# Reading a nanobody interface with a DUF2846 protein, mutation by mutation

The target was a DUF2846 domain-containing protein from an unclassified Flagellimonas, and the sequence used may represent one domain of it.

Target sequence: MKTTLITFCITLSLLGNTHLSANNGGIDPIQNARVYVYRPANLVGFAWVFNLKLNGEKYAKIRNGKYFVLSLKPGKTTFGIKKKEVTIDLEAGKTYYLRSFIQQGFYIGKLDLVEVTAPFAEQEFARKPMKLVAKE

The binder was a nanobody (VHH) of 118 residues, which started as: EVQLVESGGGLVQAGGSLRLSCAASGSTSSIDRQRWYRQAPGKQRELVASIARSGFIFYVDSVKGRFTISRDNAENTLYLQMNSLKPEDTAVYYCWDLDVGVVATEYWGQGTQVTVSS

Co-folded model of the target and the binder:
Amino acid sequence: MKTTLITFCITLSLLGNTHLSANNGGIDPIQNARVYVYRPANLVGFAWVFNLKLNGEKYAKIRNGKYFVLSLKPGKTTFGIKKKEVTIDLEAGKTYYLRSFIQQGFYIGKLDLVEVTAPFAEQEFARKPMKLVAKE
Amino acid sequence: EVQLVESGGGLVQAGGSLRLSCAASGSTSSIDRQRWYRQAPGKQRELVASIARSGFIFYVDSVKGRFTISRDNAENTLYLQMNSLKPEDTAVYYCWDLDVGVVATEYWGQGTQVTVSS
């Protein structure tokens, strides 16, 4: 049933130039990895803004109770806030979750960044809804 | 733009079943995640189930084993099969899509009422 559509598309290719794939200058979500970066709401340090680094360069800001979604090319990618780093070998089409937070009980204002599993992240989203924002 | 329309709600006796549908229309190619939420009278909206583009599925404990989330990508339709319904499942059910195009955007349906009588 789908063979007829494929054959028709091939026939159309023979008739002329196709610029569809060549003219896409934006991010291709199918080829990229997804990285959810989130920060559960917490009264401790709620006004503090975390500076997320991507491969050592300032890339985004992480605010209390917010999340955003990155679409990144596959490959080894290092995420950091201050001295804490997480390196992930991003695979095309896969989804990853980064949890950012302030660690309590040992040091006032100690920032942390960890990769978490999908079940863990979804449970946190269920308990404490986080607001989607654009990457800053 | 994405528009979401829920259907399949109604009145059912405890122990019964309902199947909710959420038809998506518009530009749906960048949808990364879909969810069902519900809101009972006087309560905050709460997550029920989630399905990611990757295929990962999550359920909250109160519905696990009774509800099944699924989708038909060819028809752009999200489903929630609800079995062994209880009066506490009474709520307006909303579908939710996360589009991760150039700017990530959340879309909500209008909701469909589910009422479970004892």

The site on the target combined strands, carrying Arg34, Tyr36, Tyr67, Val69, Thr95 and Tyr97, with a helical surface formed by Ala118, Pro119, Glu122, Gln123, Phe125 and Ala126. A loop contributed Leu132. It thus offered charges of both signs, hydrogen-bonding tyrosines and nonpolar patches.

Residues are numbered sequentially along each chain, without an antibody numbering scheme, and CDR1, CDR2 and CDR3 are the nanobody's binding loops. Each design was compared with the parent sequence, meaning the best one found up to that point. All structures and outcomes here were predicted by a model rather than measured, so real binding may differ.

## 1. Aspartate 32 to glycine

The first design changed the binder's aspartate 32, in CDR1, to glycine. The aspartate had rested against target Arg34, forming a salt bridge with it and a hydrogen bond with Tyr36.

Predicted affinity decreased sharply, and the parent sequence was kept. The model could no longer place the nanobody reliably. Glycine has no side chain and makes a backbone more flexible, so the mutation probably removed an anchor and may also have loosened the loop.

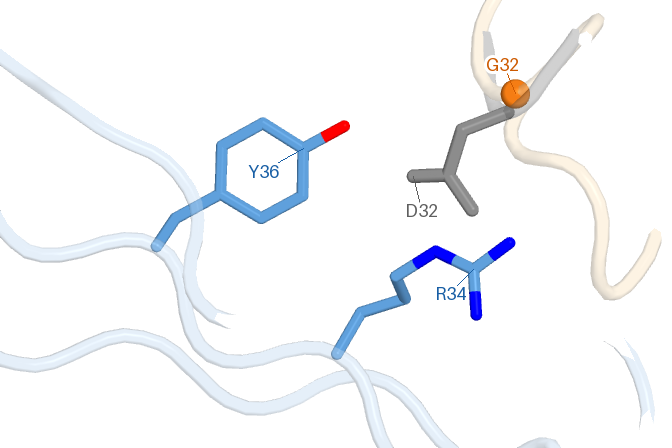
Aspartate 32 to glycine, overlaid on the parent's pose, with the old side chain in gray, the new residue in orange and target Arg34 and Tyr36 in blue. Dashes in these pictures mark polar contacts in a single prediction; the text follows the consensus of the predictions, so the two can differ.

## 2. Arginine 53 to serine

In CDR2, arginine 53 was mutated to serine. Its positive charge had sat near that of target Arg34.

The result was a predicted loss, so the arginine stayed. Ser53 only grazed Arg34, and the nanobody settled in a different position. Separating like charges would ordinarily help, and the contacts did not explain why it failed to here.

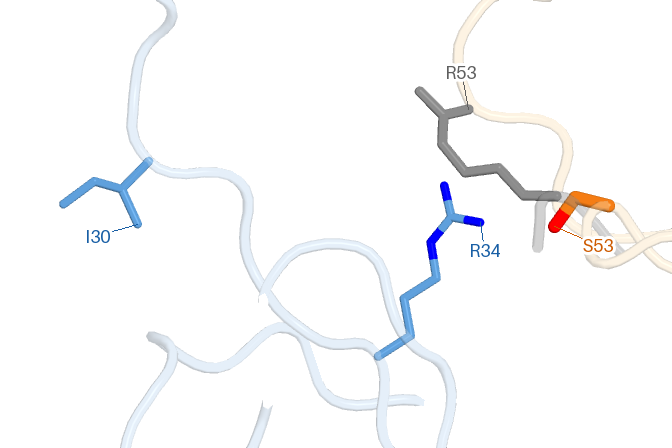
Arginine 53 to serine, beside target Ile30 and Arg34.

## 3. Aspartate 32 to glutamate

This design changed aspartate 32 to glutamate, lengthening by one carbon the acidic side chain that had engaged target Arg34 and Tyr36.

Predicted affinity decreased, and the mutation was dropped. Glu32 preserved the packing and salt bridge with Arg34 and the hydrogen bond to Tyr36, but the binder moved. The longer side chain may have kept these partners at the expense of the surrounding fit.

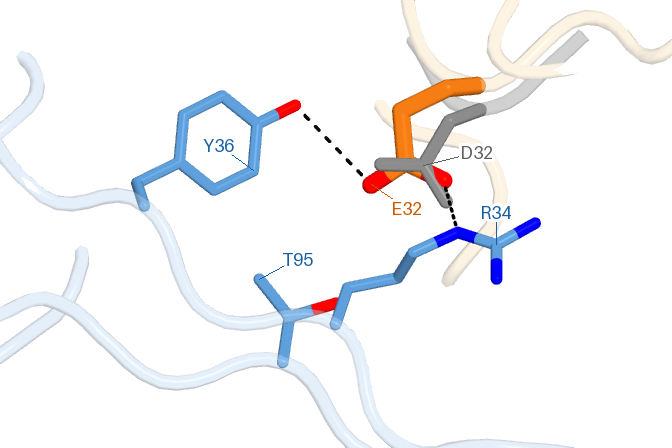
Aspartate 32 to glutamate, with target Arg34, Tyr36 and Thr95.

## 4. Phenylalanine 58 to tyrosine

Mutating phenylalanine 58 to tyrosine added a hydroxyl to a CDR2 ring that had lain against Glu122, Gln123 and Ala126 on the target's helical surface.

A predicted loss followed, leaving the parent sequence in place. Tyr58 still met Glu122 and Gln123, but it lost Ala126 and the binding position changed. A polar hydroxyl needs room and a hydrogen-bond partner, which this spot may not have offered.

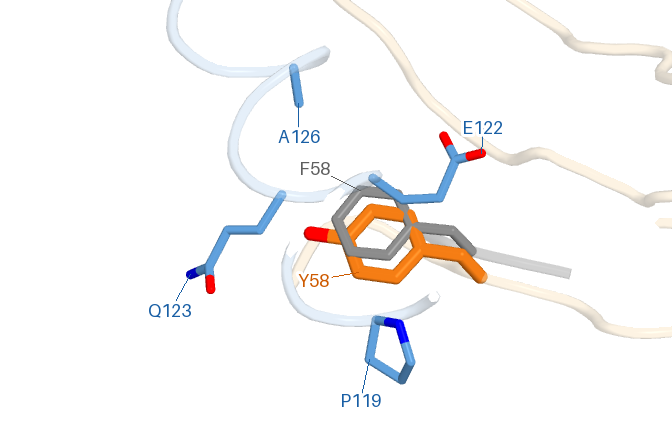
Phenylalanine 58 to tyrosine, against target Pro119, Glu122, Gln123 and Ala126.

## 5. Serine 50 to glycine

Serine 50 of CDR2, which had made only glancing contact with target Glu122, was changed to glycine.

The design was set aside with a predicted loss. Gly50 had no consistent partner, and the interface rearranged. Binder Arg33 gained packing against target Tyr97, as did Ala104 against Val69, while binder Asp32, Phe56 and Phe58 lost packing against Arg34, Ala118 and Gln123, respectively. The serine may therefore have helped seat its neighbours.

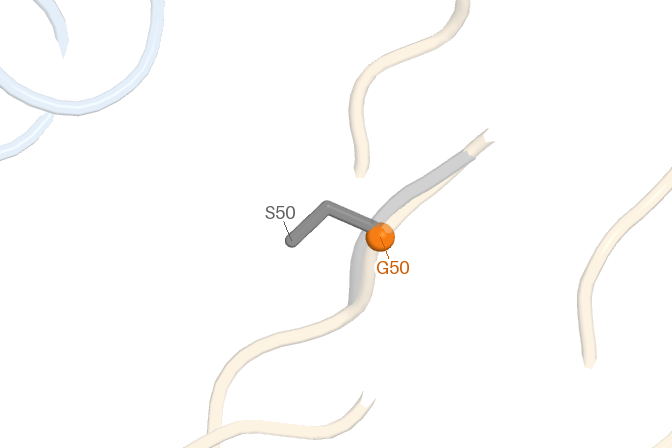
Serine 50 to glycine, with the parent binder overlaid on the new pose.

## 6. Arginine 33 to lysine

In CDR1, arginine 33 was mutated to lysine. The arginine had hydrogen-bonded to target Tyr36 and Tyr97 and formed a salt bridge with Glu122.

Predicted affinity increased, and this design became the parent sequence. Lys33 kept the salt bridge and the bond to Tyr97, gave up the bond to Tyr36, and packed against Tyr36 and Glu122. Its slimmer tip plausibly delivered the same positive charge with a better fit.

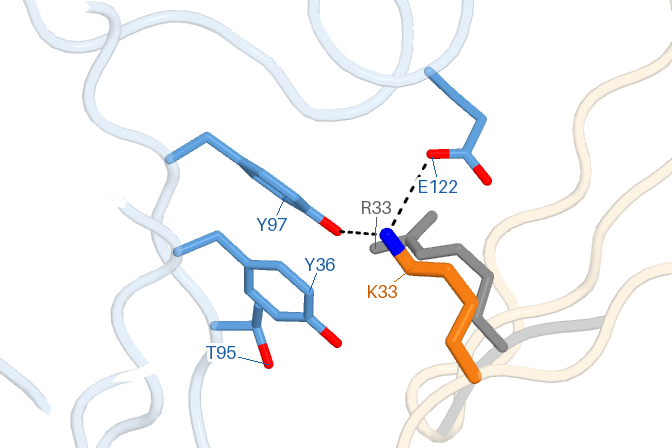
Arginine 33 to lysine, among target Tyr36, Thr95, Tyr97 and Glu122.

## 7. Aspartate 32 to glycine, beside Lys33

The mutation of aspartate 32 to glycine recurred, now with Lys33 next door. In this parent sequence the aspartate had packed against target Arg34 and Tyr36 and hydrogen-bonded to Tyr36, without an evident salt bridge.

The predicted loss was again large, and Asp32 was retained. No dependable binding arrangement emerged, suggesting that the aspartate's value went beyond charge pairing to its packing, hydrogen bonding or effect on loop shape.

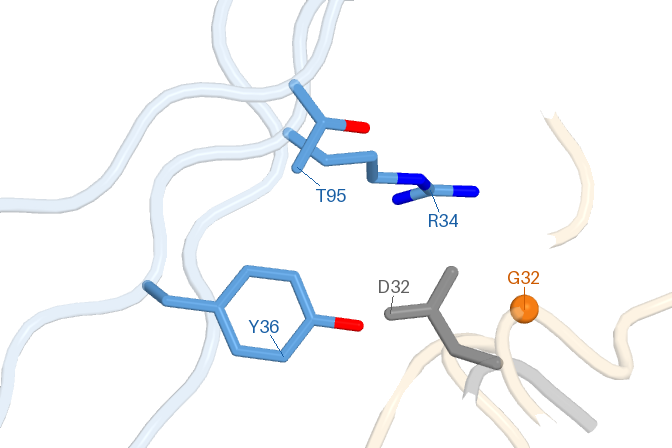
Aspartate 32 to glycine, near target Arg34, Tyr36 and Thr95.

## 8. Serine 50 to asparagine

Here serine 50 was changed to asparagine, a larger polar residue. In the current parent sequence, the serine had sat against target Glu122 and hydrogen-bonded to it.

Predicted affinity decreased steeply, so serine remained. Asn50 hardly reached Glu122, although binder Lys33 gained packing against target Tyr97. The amide probably could not reproduce the hydroxyl's geometry. Together with the glycine result, this pointed to a need for a small hydrogen-bond donor.

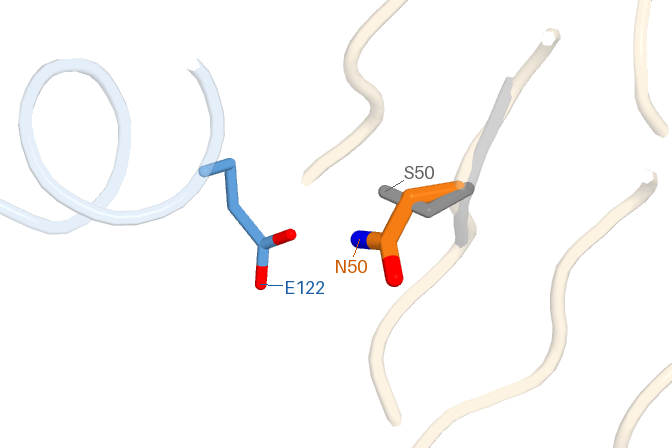
Serine 50 to asparagine, near target Glu122, with the parent binder overlaid on the new pose.

## 9. Arginine 35 to glycine

Arginine 35 of CDR1 was mutated to glycine. Like Lys33, it had formed a salt bridge with target Glu122.

This brought a large predicted loss and was not carried forward. Gly35 made no lasting contact with the target, and binder Glu106 lost its hydrogen bond to target Tyr67. The arginine seemed both to pair with Glu122 and to support contacts made by CDR3.

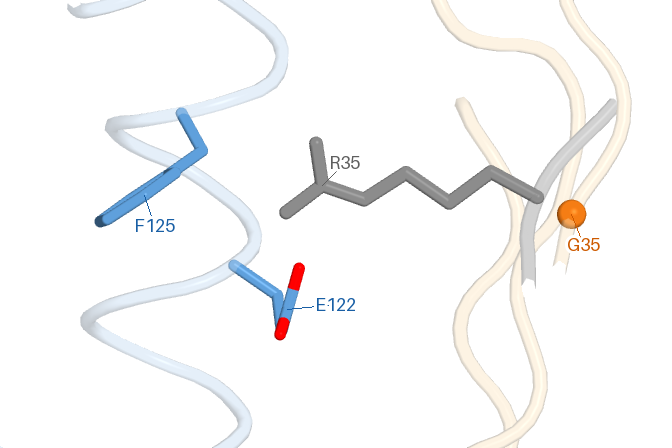
Arginine 35 to glycine, with target Glu122 and Phe125.

## 10. Leucine 98 to phenylalanine

In CDR3, changing leucine 98 to phenylalanine enlarged a nonpolar side chain that had leaned on target Tyr36.

Predicted affinity decreased greatly, and the leucine was kept. Phe98 touched Val69 and Leu132 as well as Tyr36, so the contacts alone did not account for the loss. The rigid ring may have crowded the site; touching more of a target need not mean fitting it better.

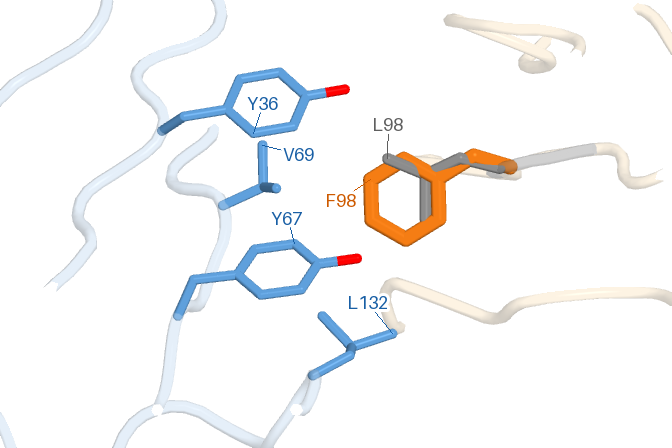
Leucine 98 to phenylalanine, among target Tyr36, Tyr67, Val69 and Leu132.

## 11. Phenylalanine 56 to methionine

Phenylalanine 56 of CDR2 was changed to methionine. Its ring had covered Ala118 and Pro119 on the target's helical surface.

A predicted gain made this the new parent sequence, carrying both Lys33 and Met56. The methionine touched the same residues, while binder Lys33 lost its packing against target Tyr36. These contacts gave no clear explanation, though a flexible nonpolar chain may have followed the surface better than a flat ring.

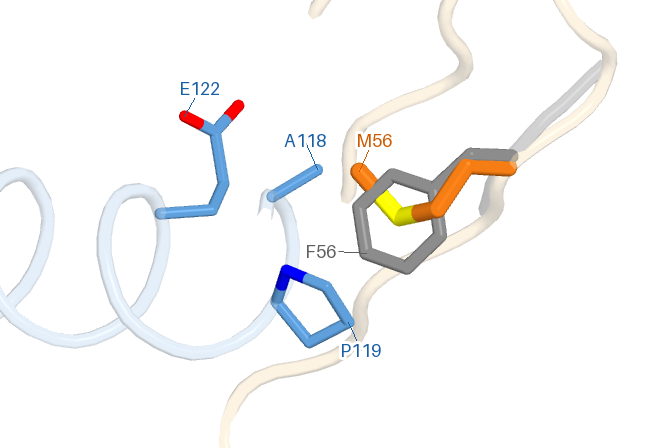
Phenylalanine 56 to methionine, beside target Ala118, Pro119 and Glu122.

## 12. Lysine 33 to phenylalanine

This design mutated lysine 33 to phenylalanine. The lysine had hydrogen-bonded to target Tyr97 and lain against Glu122 in a salt bridge.

The outcome was a large predicted loss, and Lys33 stayed. Phe33 packed against Tyr36, Tyr97 and Glu122 but made neither polar interaction, and binder Ser50 lost its packing against Glu122. Aromatic contact apparently could not replace the charge and hydrogen bonding that both lysine and arginine had supplied.

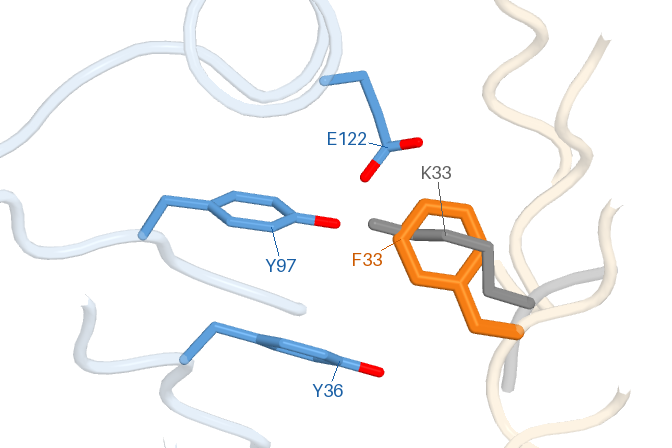
Lysine 33 to phenylalanine, with target Tyr36, Tyr97 and Glu122.

## 13. Phenylalanine 58 to alanine

Changing phenylalanine 58 to alanine left a methyl group where a ring had spanned target Glu122, Gln123 and Ala126.

Predicted affinity decreased markedly, and the parent sequence stood. Ala58 merely brushed Glu122. The nanobody moved, with its Met56 gaining packing against Glu122 and its Ser50 losing it. Since tyrosine had also fared worse, this position seemed to favor a large side chain without a polar tip.

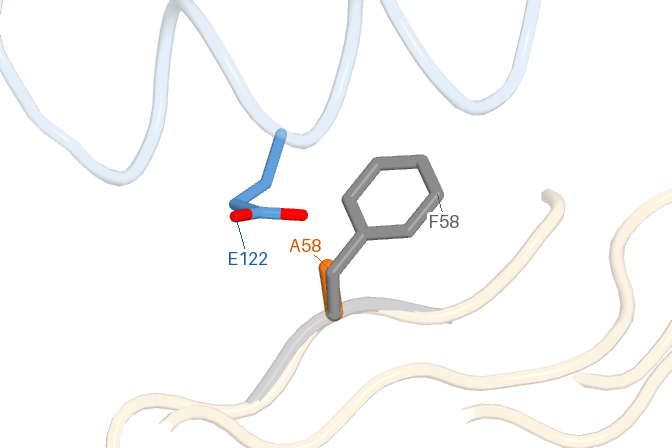
Phenylalanine 58 to alanine, near target Glu122, with the parent binder overlaid on the new pose.

## 14. Glutamate 106 to glycine

In CDR3, glutamate 106 was mutated to glycine. It had hydrogen-bonded to target Tyr67 and rested against Leu132.

With a large predicted loss, the design was discarded. The model found no convincing placement for the binder. The glutamate may have secured this part of the interface, and glycine could also have made CDR3 too mobile.

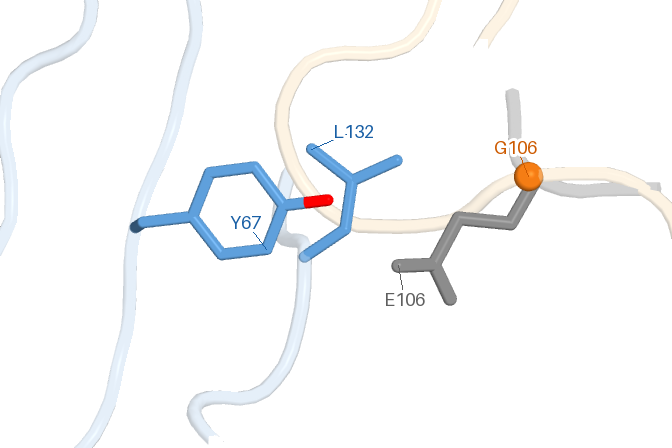
Glutamate 106 to glycine, overlaid on the parent's pose, with target Tyr67 and Leu132.

## 15. Aspartate 32 to arginine

Mutating aspartate 32 to arginine reversed a charge in CDR1. The aspartate had packed against target Arg34 and Tyr36, with a salt bridge to the former and a hydrogen bond to the latter.

Predicted affinity decreased sharply, and aspartate was kept. The binder's position became uncertain, plausibly because a long, positive side chain now faced Arg34. Taken with glycine and glutamate, this suggested that both negative charge and short reach mattered here.

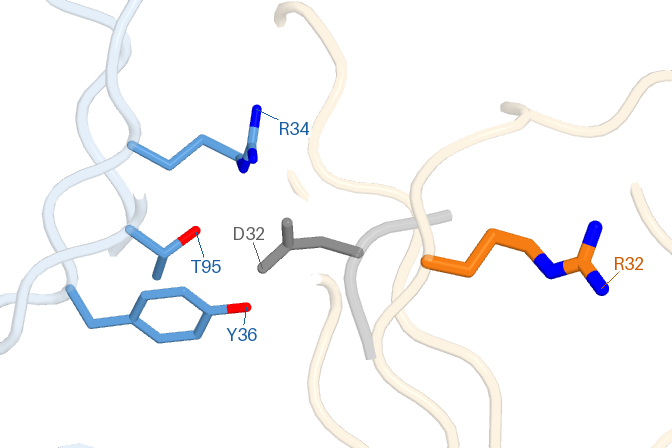
Aspartate 32 to arginine, overlaid on the parent's pose, with target Arg34, Tyr36 and Thr95.

## 16. Arginine 35 to glutamate

Arginine 35, a salt-bridge partner of target Glu122, was changed to glutamate.

A large predicted loss left the parent sequence unchanged. The complex could not be modelled with confidence, and Glu35 would probably have repelled Glu122. As with glycine at this position, the result fitted a need for positive charge.

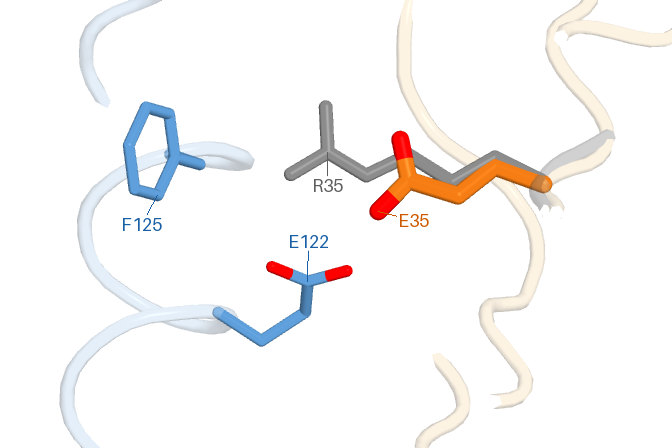
Arginine 35 to glutamate, overlaid on the parent's pose, with target Glu122 and Phe125.

## What the predictions favored

The best sequence was design 11, which combined arginine 33 to lysine with phenylalanine 56 to methionine. It showed a large predicted gain over the starting nanobody, and its interface was modelled with confidence.

Final sequence: EVQLVESGGGLVQAGGSLRLSCAASGSTSSIDKQRWYRQAPGKQRELVASIARSGMIFYVDSVKGRFTISRDNAENTLYLQMNSLKPEDTAVYYCWDLDVGVVATEYWGQGTQVTVSS

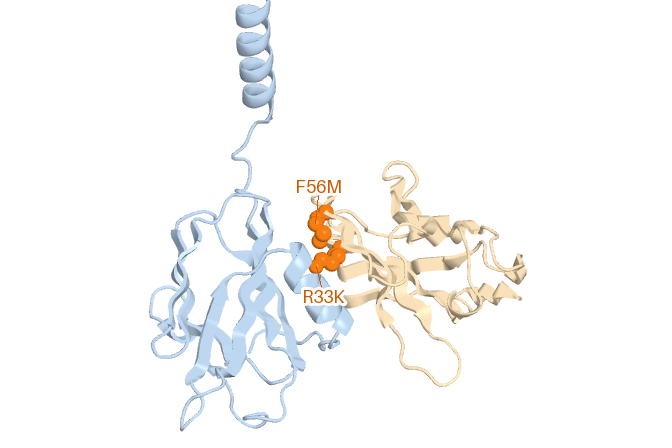
The final complex, with the target in pale blue, the binder in pale orange and its mutated side chains, Lys33 and Met56, as orange spheres.

The predictions favored a binder that surrounded target Glu122 with complementary groups: positive charges from Lys33 and Arg35, and a small hydroxyl from Ser50. Target Arg34 and Tyr36 were best met by a short acidic side chain, the binder's Asp32.

Around this polar core, the helical surface favored nonpolar partners, with flexible methionine at binder position 56 and phenylalanine at 58. In CDR3, the moderately sized Leu98 suited target Tyr36, and Glu106 offered a hydrogen bond to Tyr67. Binder Leu47, Val100 and Ala104 added packing but were never varied, while Arg53 was preferred to serine despite the nearby like charge.

The changes to avoid, according to the predictions, were removing or reversing the charges at binder positions 32 and 35, replacing Glu106 with glycine, placing phenylalanine at 33 or 98, shrinking or enlarging Ser50, and trimming the ring at 58 or adding a hydroxyl to it.